Editing a minibinder against an Actibacterium lipolyticum adhesin

The starting design is a 64-residue minibinder that meets its target, an adhesin from Actibacterium lipolyticum, with two helices and the loop between them.

Starting design: NEELKEILKELFSAAFRTYRDNVSPGADPDSPAFPPTEAEKEALARFETAYEILKTLKKEVEAQ

Target: MLVLRKLVFSLVIGLFPQIAAADPLSFVCSFDRSVAANISREFGIQIDERAEKDFTIRFVSEVRAETAQMIGNNGAANVIPIWGDNRVTFVEITPNGTVQTTAVYGFRQGEKAAVHSRTTGGEGYELPSQYYGFCEVR

A model of the two together, with the target as the first chain:
């Protein structure tokens, strides 16, 4: 009885289709331009626009995954991918309560436009920024 | 004095640009993927100090 129940249970589990994991997509994003701001009640809003060099962010995610990995210049973080029909946005929720985002305008293979947005800082030291560039999706 | 307040605003704008000069685009003290170097932490601390000093001076100018 016990052996027969174990064998039947094993057969039933084996008959359910397994969801095969797709190979992960790789996003290599390079950002060419930035706009940073300081939001000061005391001194007004400061704006600083620059050309950027050597700012790269990499993402690894399966299509439609619920989690992804963001790889920066000197570390990594788990991020939440938000999947649209023809775009994905990677959301980093930081321990300090800021939300950093990277929107990629597509996830088929090839070069896609991208925007990286930061809400770094806190009261009195507001340092938001945006970076504009392209991701190579593979 | 309005001229003094404008000078303080200009000094703060210069402090912000100096901070930007000393921080790589990759650094983000809030993100574990982009930890700032010790030099970049110092640059942020200097900017924060400049802000507090200039804020205090502005209050003194406004009280005159």
């Amino acid at each position: 009885m016990l052996v027969l129940r174990k064998l039947v249970f094993s057969l039933v589990i084996g008959l359910f289709p397994q969801i095969a994991a797709a190979d992960p997509l790789s996003f290599v994003c390079s950002f060419d331009r930035s706009v940073a701001a300081n939001i000061s009640r005391e001194f007004g809003i400061q704006i600083d626009e620059r050309a950027e060099k050597d700012f790269t962010i990499r993402f690894v995610s399966e299509v439609r995954a619920e989690t992804a990995q963001m790889i920066g210049n000197n570390g990594a973080a788990n991020v939440i991918p938000i999947w649209g029909d023809n775009r994905v946005t990677f959301v980093e929720i930081t321990p300090n309560g800021t939300v950093q985002t990277t929107a990629v305008y597509g996830f088929r293979q090839g070069e896609k436009a991208a925007v990286h947005s930061r809400t770094t800082g806190g009261e009195g030291y507001e340092l938001p920024s945006q970076y504009y560039g392209f991701c190579e999706v593979r | 004095n309005e001229e003094l307040k404008e000078i303080l605003k200009e000094l703060f704008s210069a402090a912000f640009r100096t901070y930007r000069d000393n921080v790589s685009p990759g650094a983000d003290p809030d993100s574990p993927a982009f930890p700032p170097t010790e030099a970049e932490k110092e640059a942020l601390a200097r900017f924060e100090t400049a802000y507090e000093i200039l804020k205090t001076l502005k209050k003194e100018v406004e009280a005159q």

Below, target residues are labelled as such, and all others belong to the binder. Helix 1 lays F12, F16 and R20 across the target's strands. The loop places D28 against target R118 and F34 against target F55, I57 and M70. Helix 2 rests on target E42, F43 and Y125.

All structures and outcomes here are computed predictions, untested by experiment. Each trial edits the baseline, the best design so far, and is compared with it.

1. Problem: What does K55H do in helix 2? Solution: Predicted binding is essentially unchanged, and the edit is not kept. Histidine lies against target E42 as lysine does and adds a hydrogen bond to it, with no evident benefit.

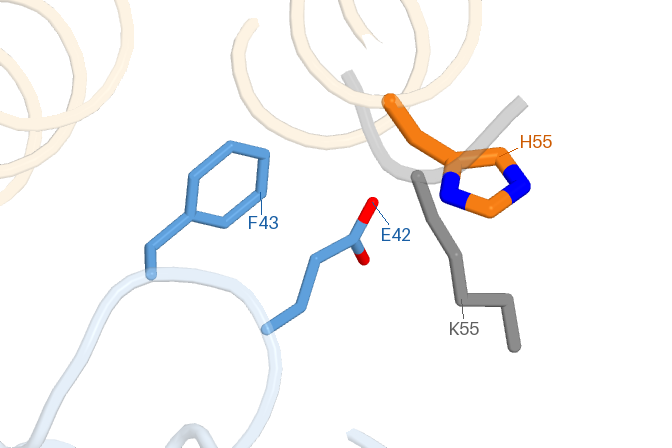
K55H beside target E42 and F43, with the old side chain gray, the new one orange and target residues blue. In every panel, a dashed line is a polar contact in that particular model; the text follows the consensus of the predictions, so the two can differ.

2. Problem: How do P25H, P32Y and K58A fare together? Solution: The design scores below the baseline. H25 gains a hydrogen bond to target E52 but loses proline's backbone bonds to target R118 and Y131. Y32 reaches target A77 and P95, while A58 gives up a salt bridge to target E42. The lost links may outweigh the new ones.

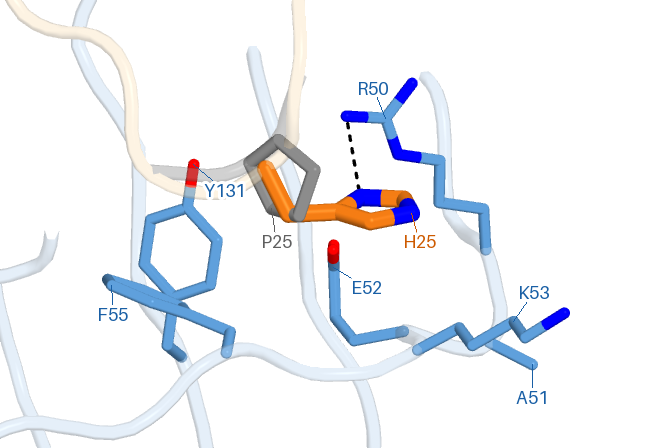
P25H near target E52, F55 and Y131.

3. Problem: What follows from R17E, S31P and P35F? Solution: The design is far less likely to bind, by the model, and cannot be placed reliably. In the baseline, these positions meet target R50, E92 and N74, respectively. Proline cannot supply serine's hydrogen bond, and moving prolines may reshape the loop, but the cause is uncertain.

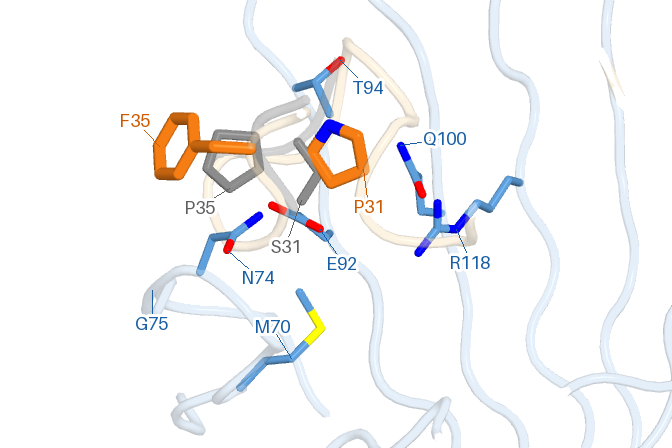
S31P and P35F with target N74, E92 and R118.

4. Problem: What is the effect of D21K, P32A and F34D? Solution: Predicted affinity is lower. K21 loses the salt bridge to target R50. D34 pairs with target R118 but abandons target F55, I57 and M70, a hydrophobic patch that probably suits a ring better than a charge. D28 meanwhile loses its own bridge to target R118.

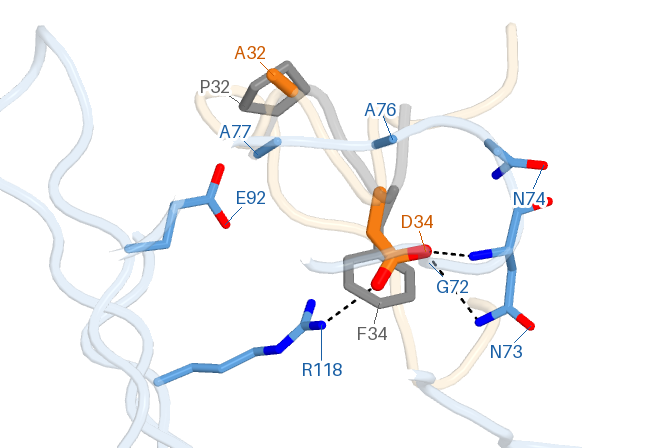
F34D and P32A near target N73, E92 and R118.

5. Problem: How does Y51L compare? Solution: It scores level with the baseline and is set aside. Tyrosine leans on target E42 and F43, whereas leucine finds no lasting partner, so those contacts seem dispensable in this design.

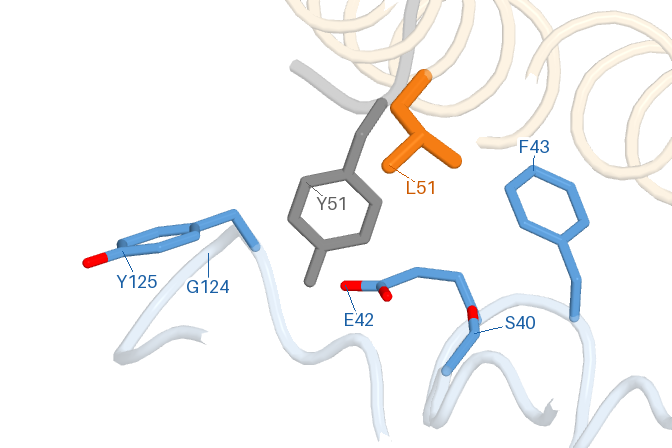
Y51L with target E42, F43 and Y125.

6. Problem: What happens with R20E, E48M and K58F? Solution: Predicted binding is about the same, so the baseline stays. E20 replaces a salt bridge to target D48 with a close like charge, and F58 loses the bridge to target E42. M48 still touches target Y125, now joined by L44. The contacts do not explain why these losses are tolerated.

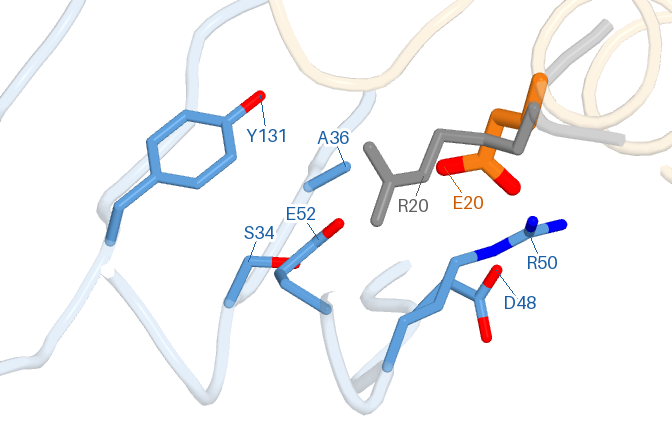
R20E among target S34, D48 and R50.

7. Problem: How does the design respond to P25L, A27K and D30L in the loop? Solution: Predicted binding is reduced. Positions 25 and 27 lose backbone hydrogen bonds to target R118, and leucine cannot reproduce D30's bonds to target N96, T98 and G121. Nonpolar contact seems a poor substitute for this polar network.

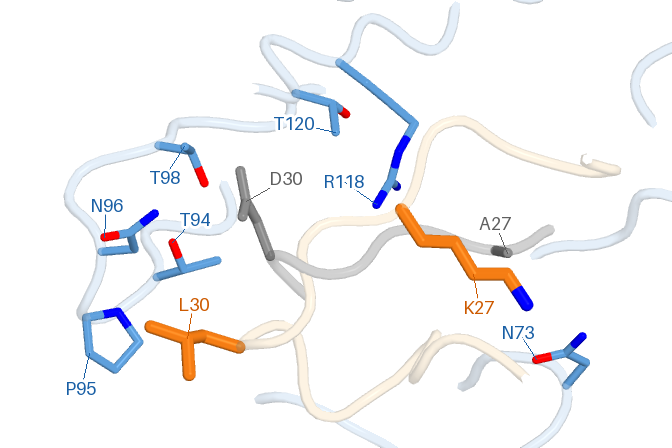
D30L and A27K near target N96, T98 and R118.

8. Problem: What comes of R20K, D21Q and D28H? Solution: This variant is inferior by the score. The edits remove salt bridges to target D48, R50 and R118, respectively. The first is also lost in trial 6 and the second in trial 1 without a net penalty, which casts suspicion on D28H but does not isolate it.

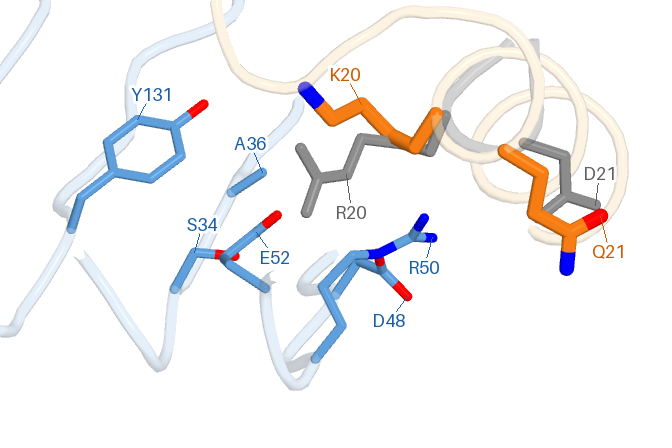
R20K and D21Q beside target A36, D48 and R50.

9. Problem: Where do L8M, K9Q and A33H leave the design? Solution: It is less likely to bind, by the model. M8 stays at the margin, and Q9 gains a hydrogen bond to target F43's backbone. H33 shifts the loop's backbone pairing from target G75 to target N73 and N74, perhaps because the larger side chain needs room.

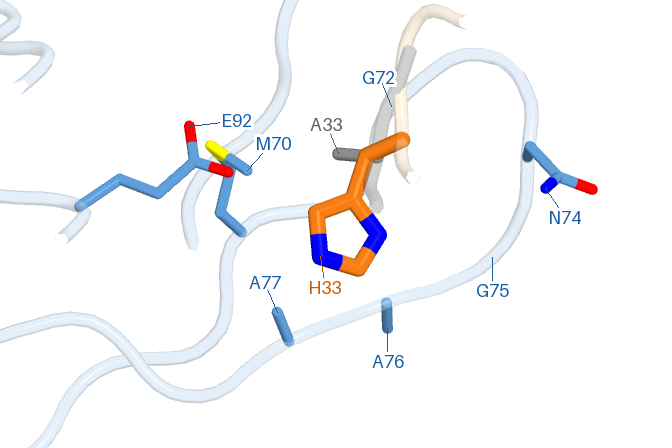
A33H with target M70, N74, G75 and A77.

10. Problem: What do K9S, A27R and E52N produce? Solution: The result is lower predicted affinity. Positions 9 and 52 have little or no contact before or after, and R27 keeps the backbone bond to target R118 while reaching target N73. K58 loses its salt bridge, as it does harmlessly in trial 5, so the contacts offer no clear cause.

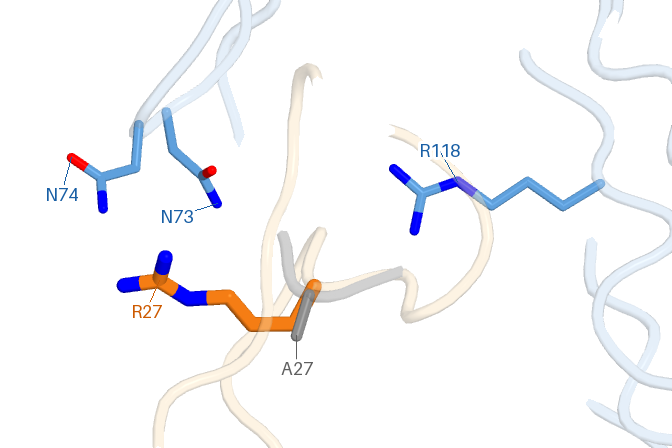
A27R near target N73, N74 and R118.

11. Problem: What does adding a hydroxyl through F47Y do? Solution: Predicted affinity holds about steady, and the edit is not adopted. Nonpolar contact with target N38 becomes a hydrogen bond to it, apparently an even exchange.

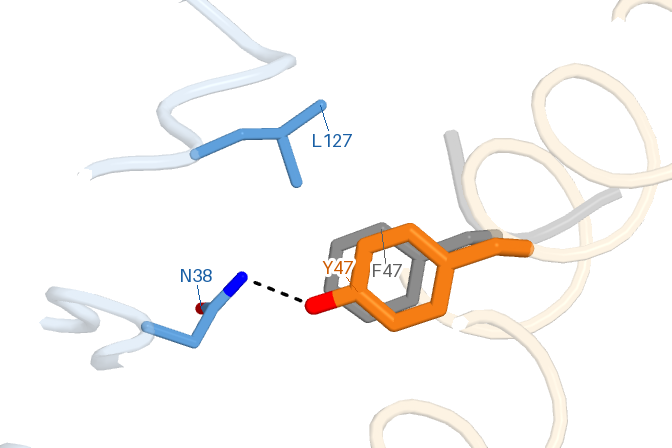
F47Y beside target N38 and L127.

12. Problem: How do R20E, A33V and F34D combine? Solution: Predicted binding is greatly reduced, and no dependable bound arrangement emerges. R20E is tolerated in trial 6, so likelier causes are a branched side chain beside target G75 and A76, or the loss of F34's ring from the hydrophobic patch.

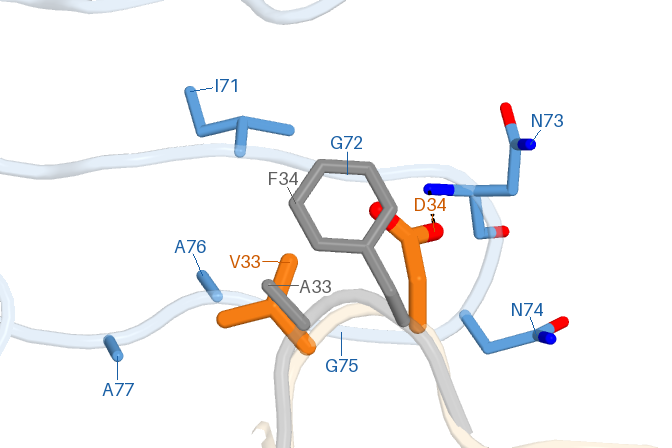
A33V and F34D near target G72, G75 and A76.

13. Problem: What does L8N change in helix 1? Solution: By the score it makes no real difference, and the baseline stands. Both side chains only graze target F43, which may be why polarity matters little here.

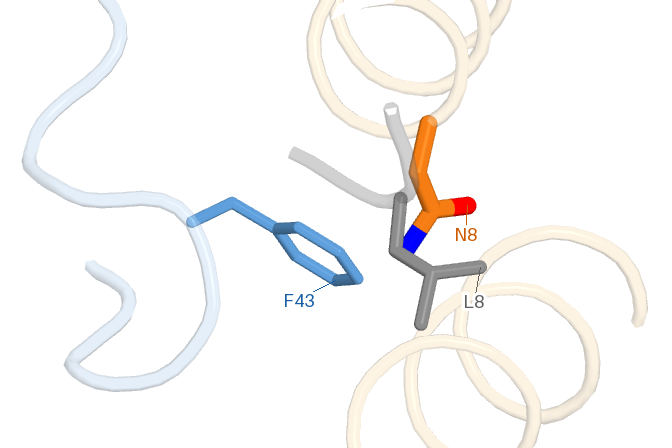
L8N next to target F43.

14. Problem: How do D28S, S31Q and L54A perform? Solution: They score far below the baseline. S28 keeps a hydrogen bond to target T120 but loses the bond to target Q100 and the bridge to target R118, which A27 also releases. Q31 still bonds to target E92, and A54 still touches target F43. A weaker hold around target R118 is a plausible cause.

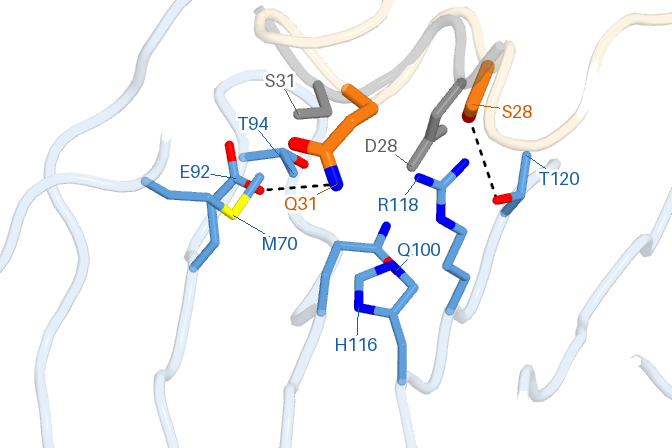
S31Q and D28S among target E92, Q100, R118 and T120.

15. Problem: What does F16W do in helix 1? Solution: Predicted binding is improved, and this design becomes the baseline. Tryptophan keeps phenylalanine's contacts with target A36, A37, N38, Q46 and D48 and extends to target I47. Its broader ring probably covers the strand surface more fully.

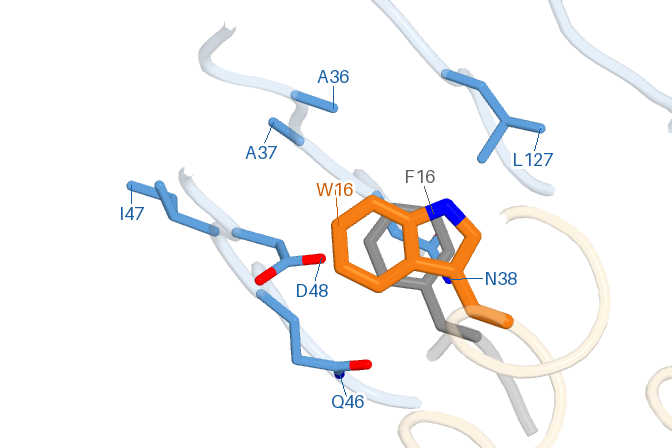
F16W with target A36, N38, Q46, I47 and D48.

16. Problem: With W16 in place, what follows from R20F, F34M and Y51N? Solution: Predicted affinity is much lower. F20 cannot make arginine's salt bridges to target D48 and E52. M34 still meets target F55 and I57, but N51 largely withdraws from target E42, F43, G124 and Y125. Any of these edits may contribute.

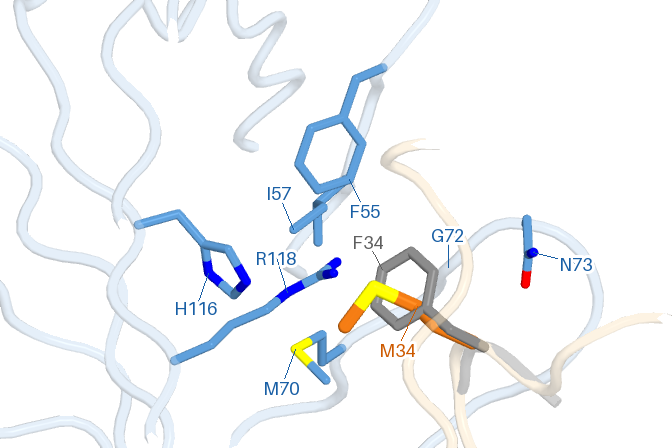
F34M near target F55, I57 and R118.

17. Problem: What happens with F12N, S13F and Y51F? Solution: The design is superior by the score, and all three edits enter the baseline. N12 stays against target F43 and hydrogen-bonds to target Q46, while F13 spreads from target Q46 to target D48. F51 loses a hydrogen bond but keeps its ring on target F43, G124 and Y125. Helix 1 may fit the strands better, though no edit can be credited alone.

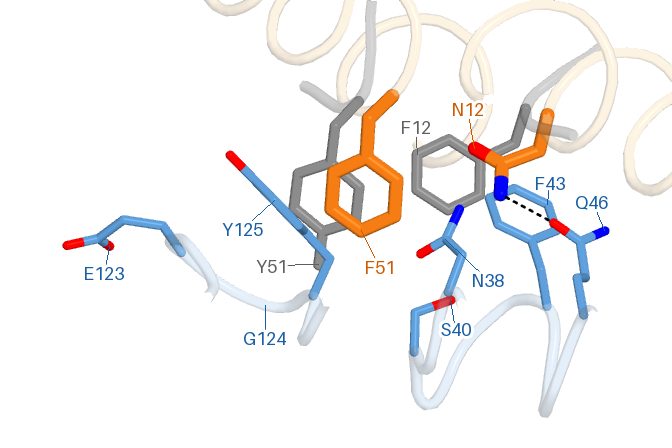
Y51F and F12N with target F43, Q46, G124 and Y125.

18. Problem: How do R17Q, A33Q and F51L fare? Solution: By the model, the design is much less likely to bind. Q17 trades a salt bridge to target D48 for hydrogen bonds, Q33 loses the backbone pairing with target G75, and L51 only brushes target G124. Leucine is tolerated there in trial 5, so either the ring matters more now or the other edits carry the cost.

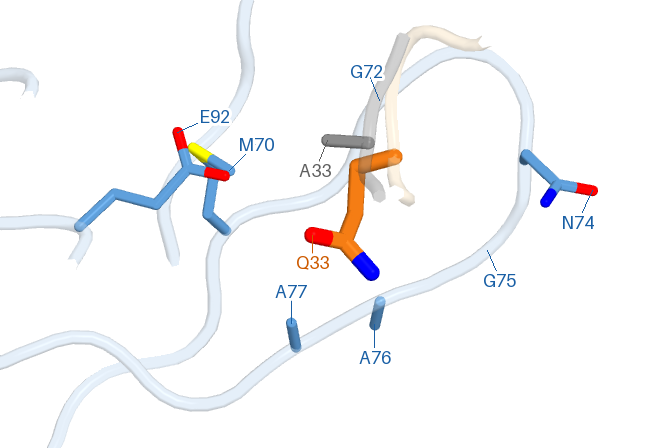
A33Q beside target M70, G75, A76 and A77.

19. Problem: What is the effect of F13Y, R17I and S31D? Solution: Predicted affinity is higher, and all three edits are kept. Y13 stays on target Q46, and I17 touches target D48 without the former salt bridge. D31 gives up serine's hydrogen bond to target E92 and sits near that like charge, but gains a bridge to target R118. That pairing may help, though the trial does not isolate it.

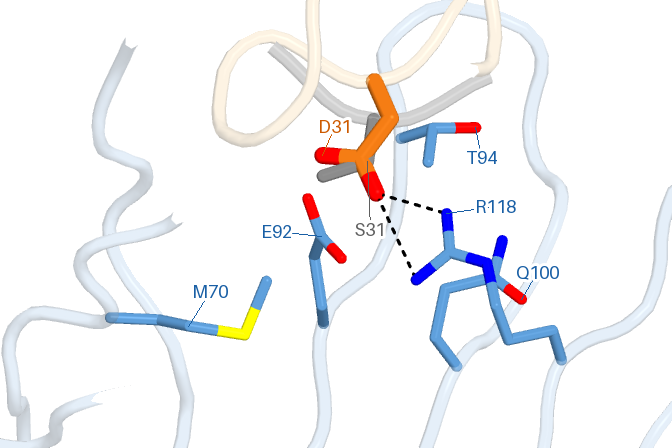
S31D among target E92, T94 and R118.

The best design overall comes from trial 19 and scores far above the start, with a confidently predicted interface. It carries F12N, S13Y, F16W, R17I, S31D and Y51F.

Final design: NEELKEILKELNYAAWITYRDNVSPGADPDDPAFPPTEAEKEALARFETAFEILKTLKKEVEAQ

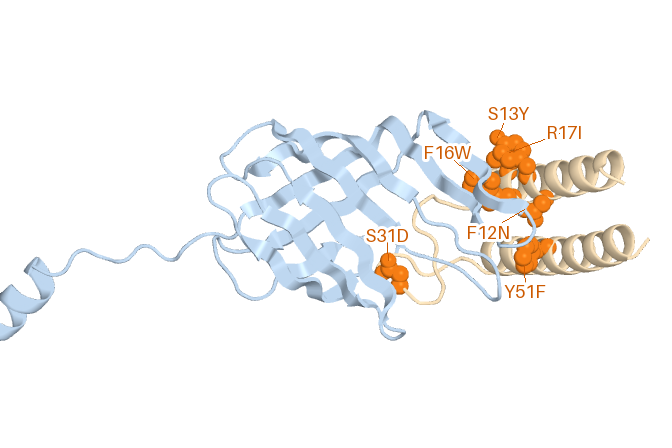
The final complex, with the target pale blue, the binder pale orange and side chains that differ from the start as orange spheres.

On helix 1, the predictions favor a broad aromatic side chain at position 16, over the strands bearing target A36 and I47. F16W is the only gain traced to a single edit. With less certainty, they favor a polar N12 and an aromatic residue at 13 beside target Q46. R20 pairs with target D48 and E52, although one variant tolerates its replacement.

In the loop, they favor an acidic side chain near target R118, supplied first by D28 and finally by D31. They also favor keeping P25 by target F55 and Y131, a polar D30 by target N96, a small A33 paired with target G75's backbone, and F34 on target F55 and I57. Variants that enlarge residue 33, put a charge at 34 or strip the loop's polar links all score below their baselines, though each carries several edits.

On helix 2, the predictions favor an aromatic ring at 51 against target F43, G124 and Y125 in the later designs. The single edits at 47 and 55 add hydrogen bonds without improving predicted binding, so an extra bond alone is a weak reason to keep an edit.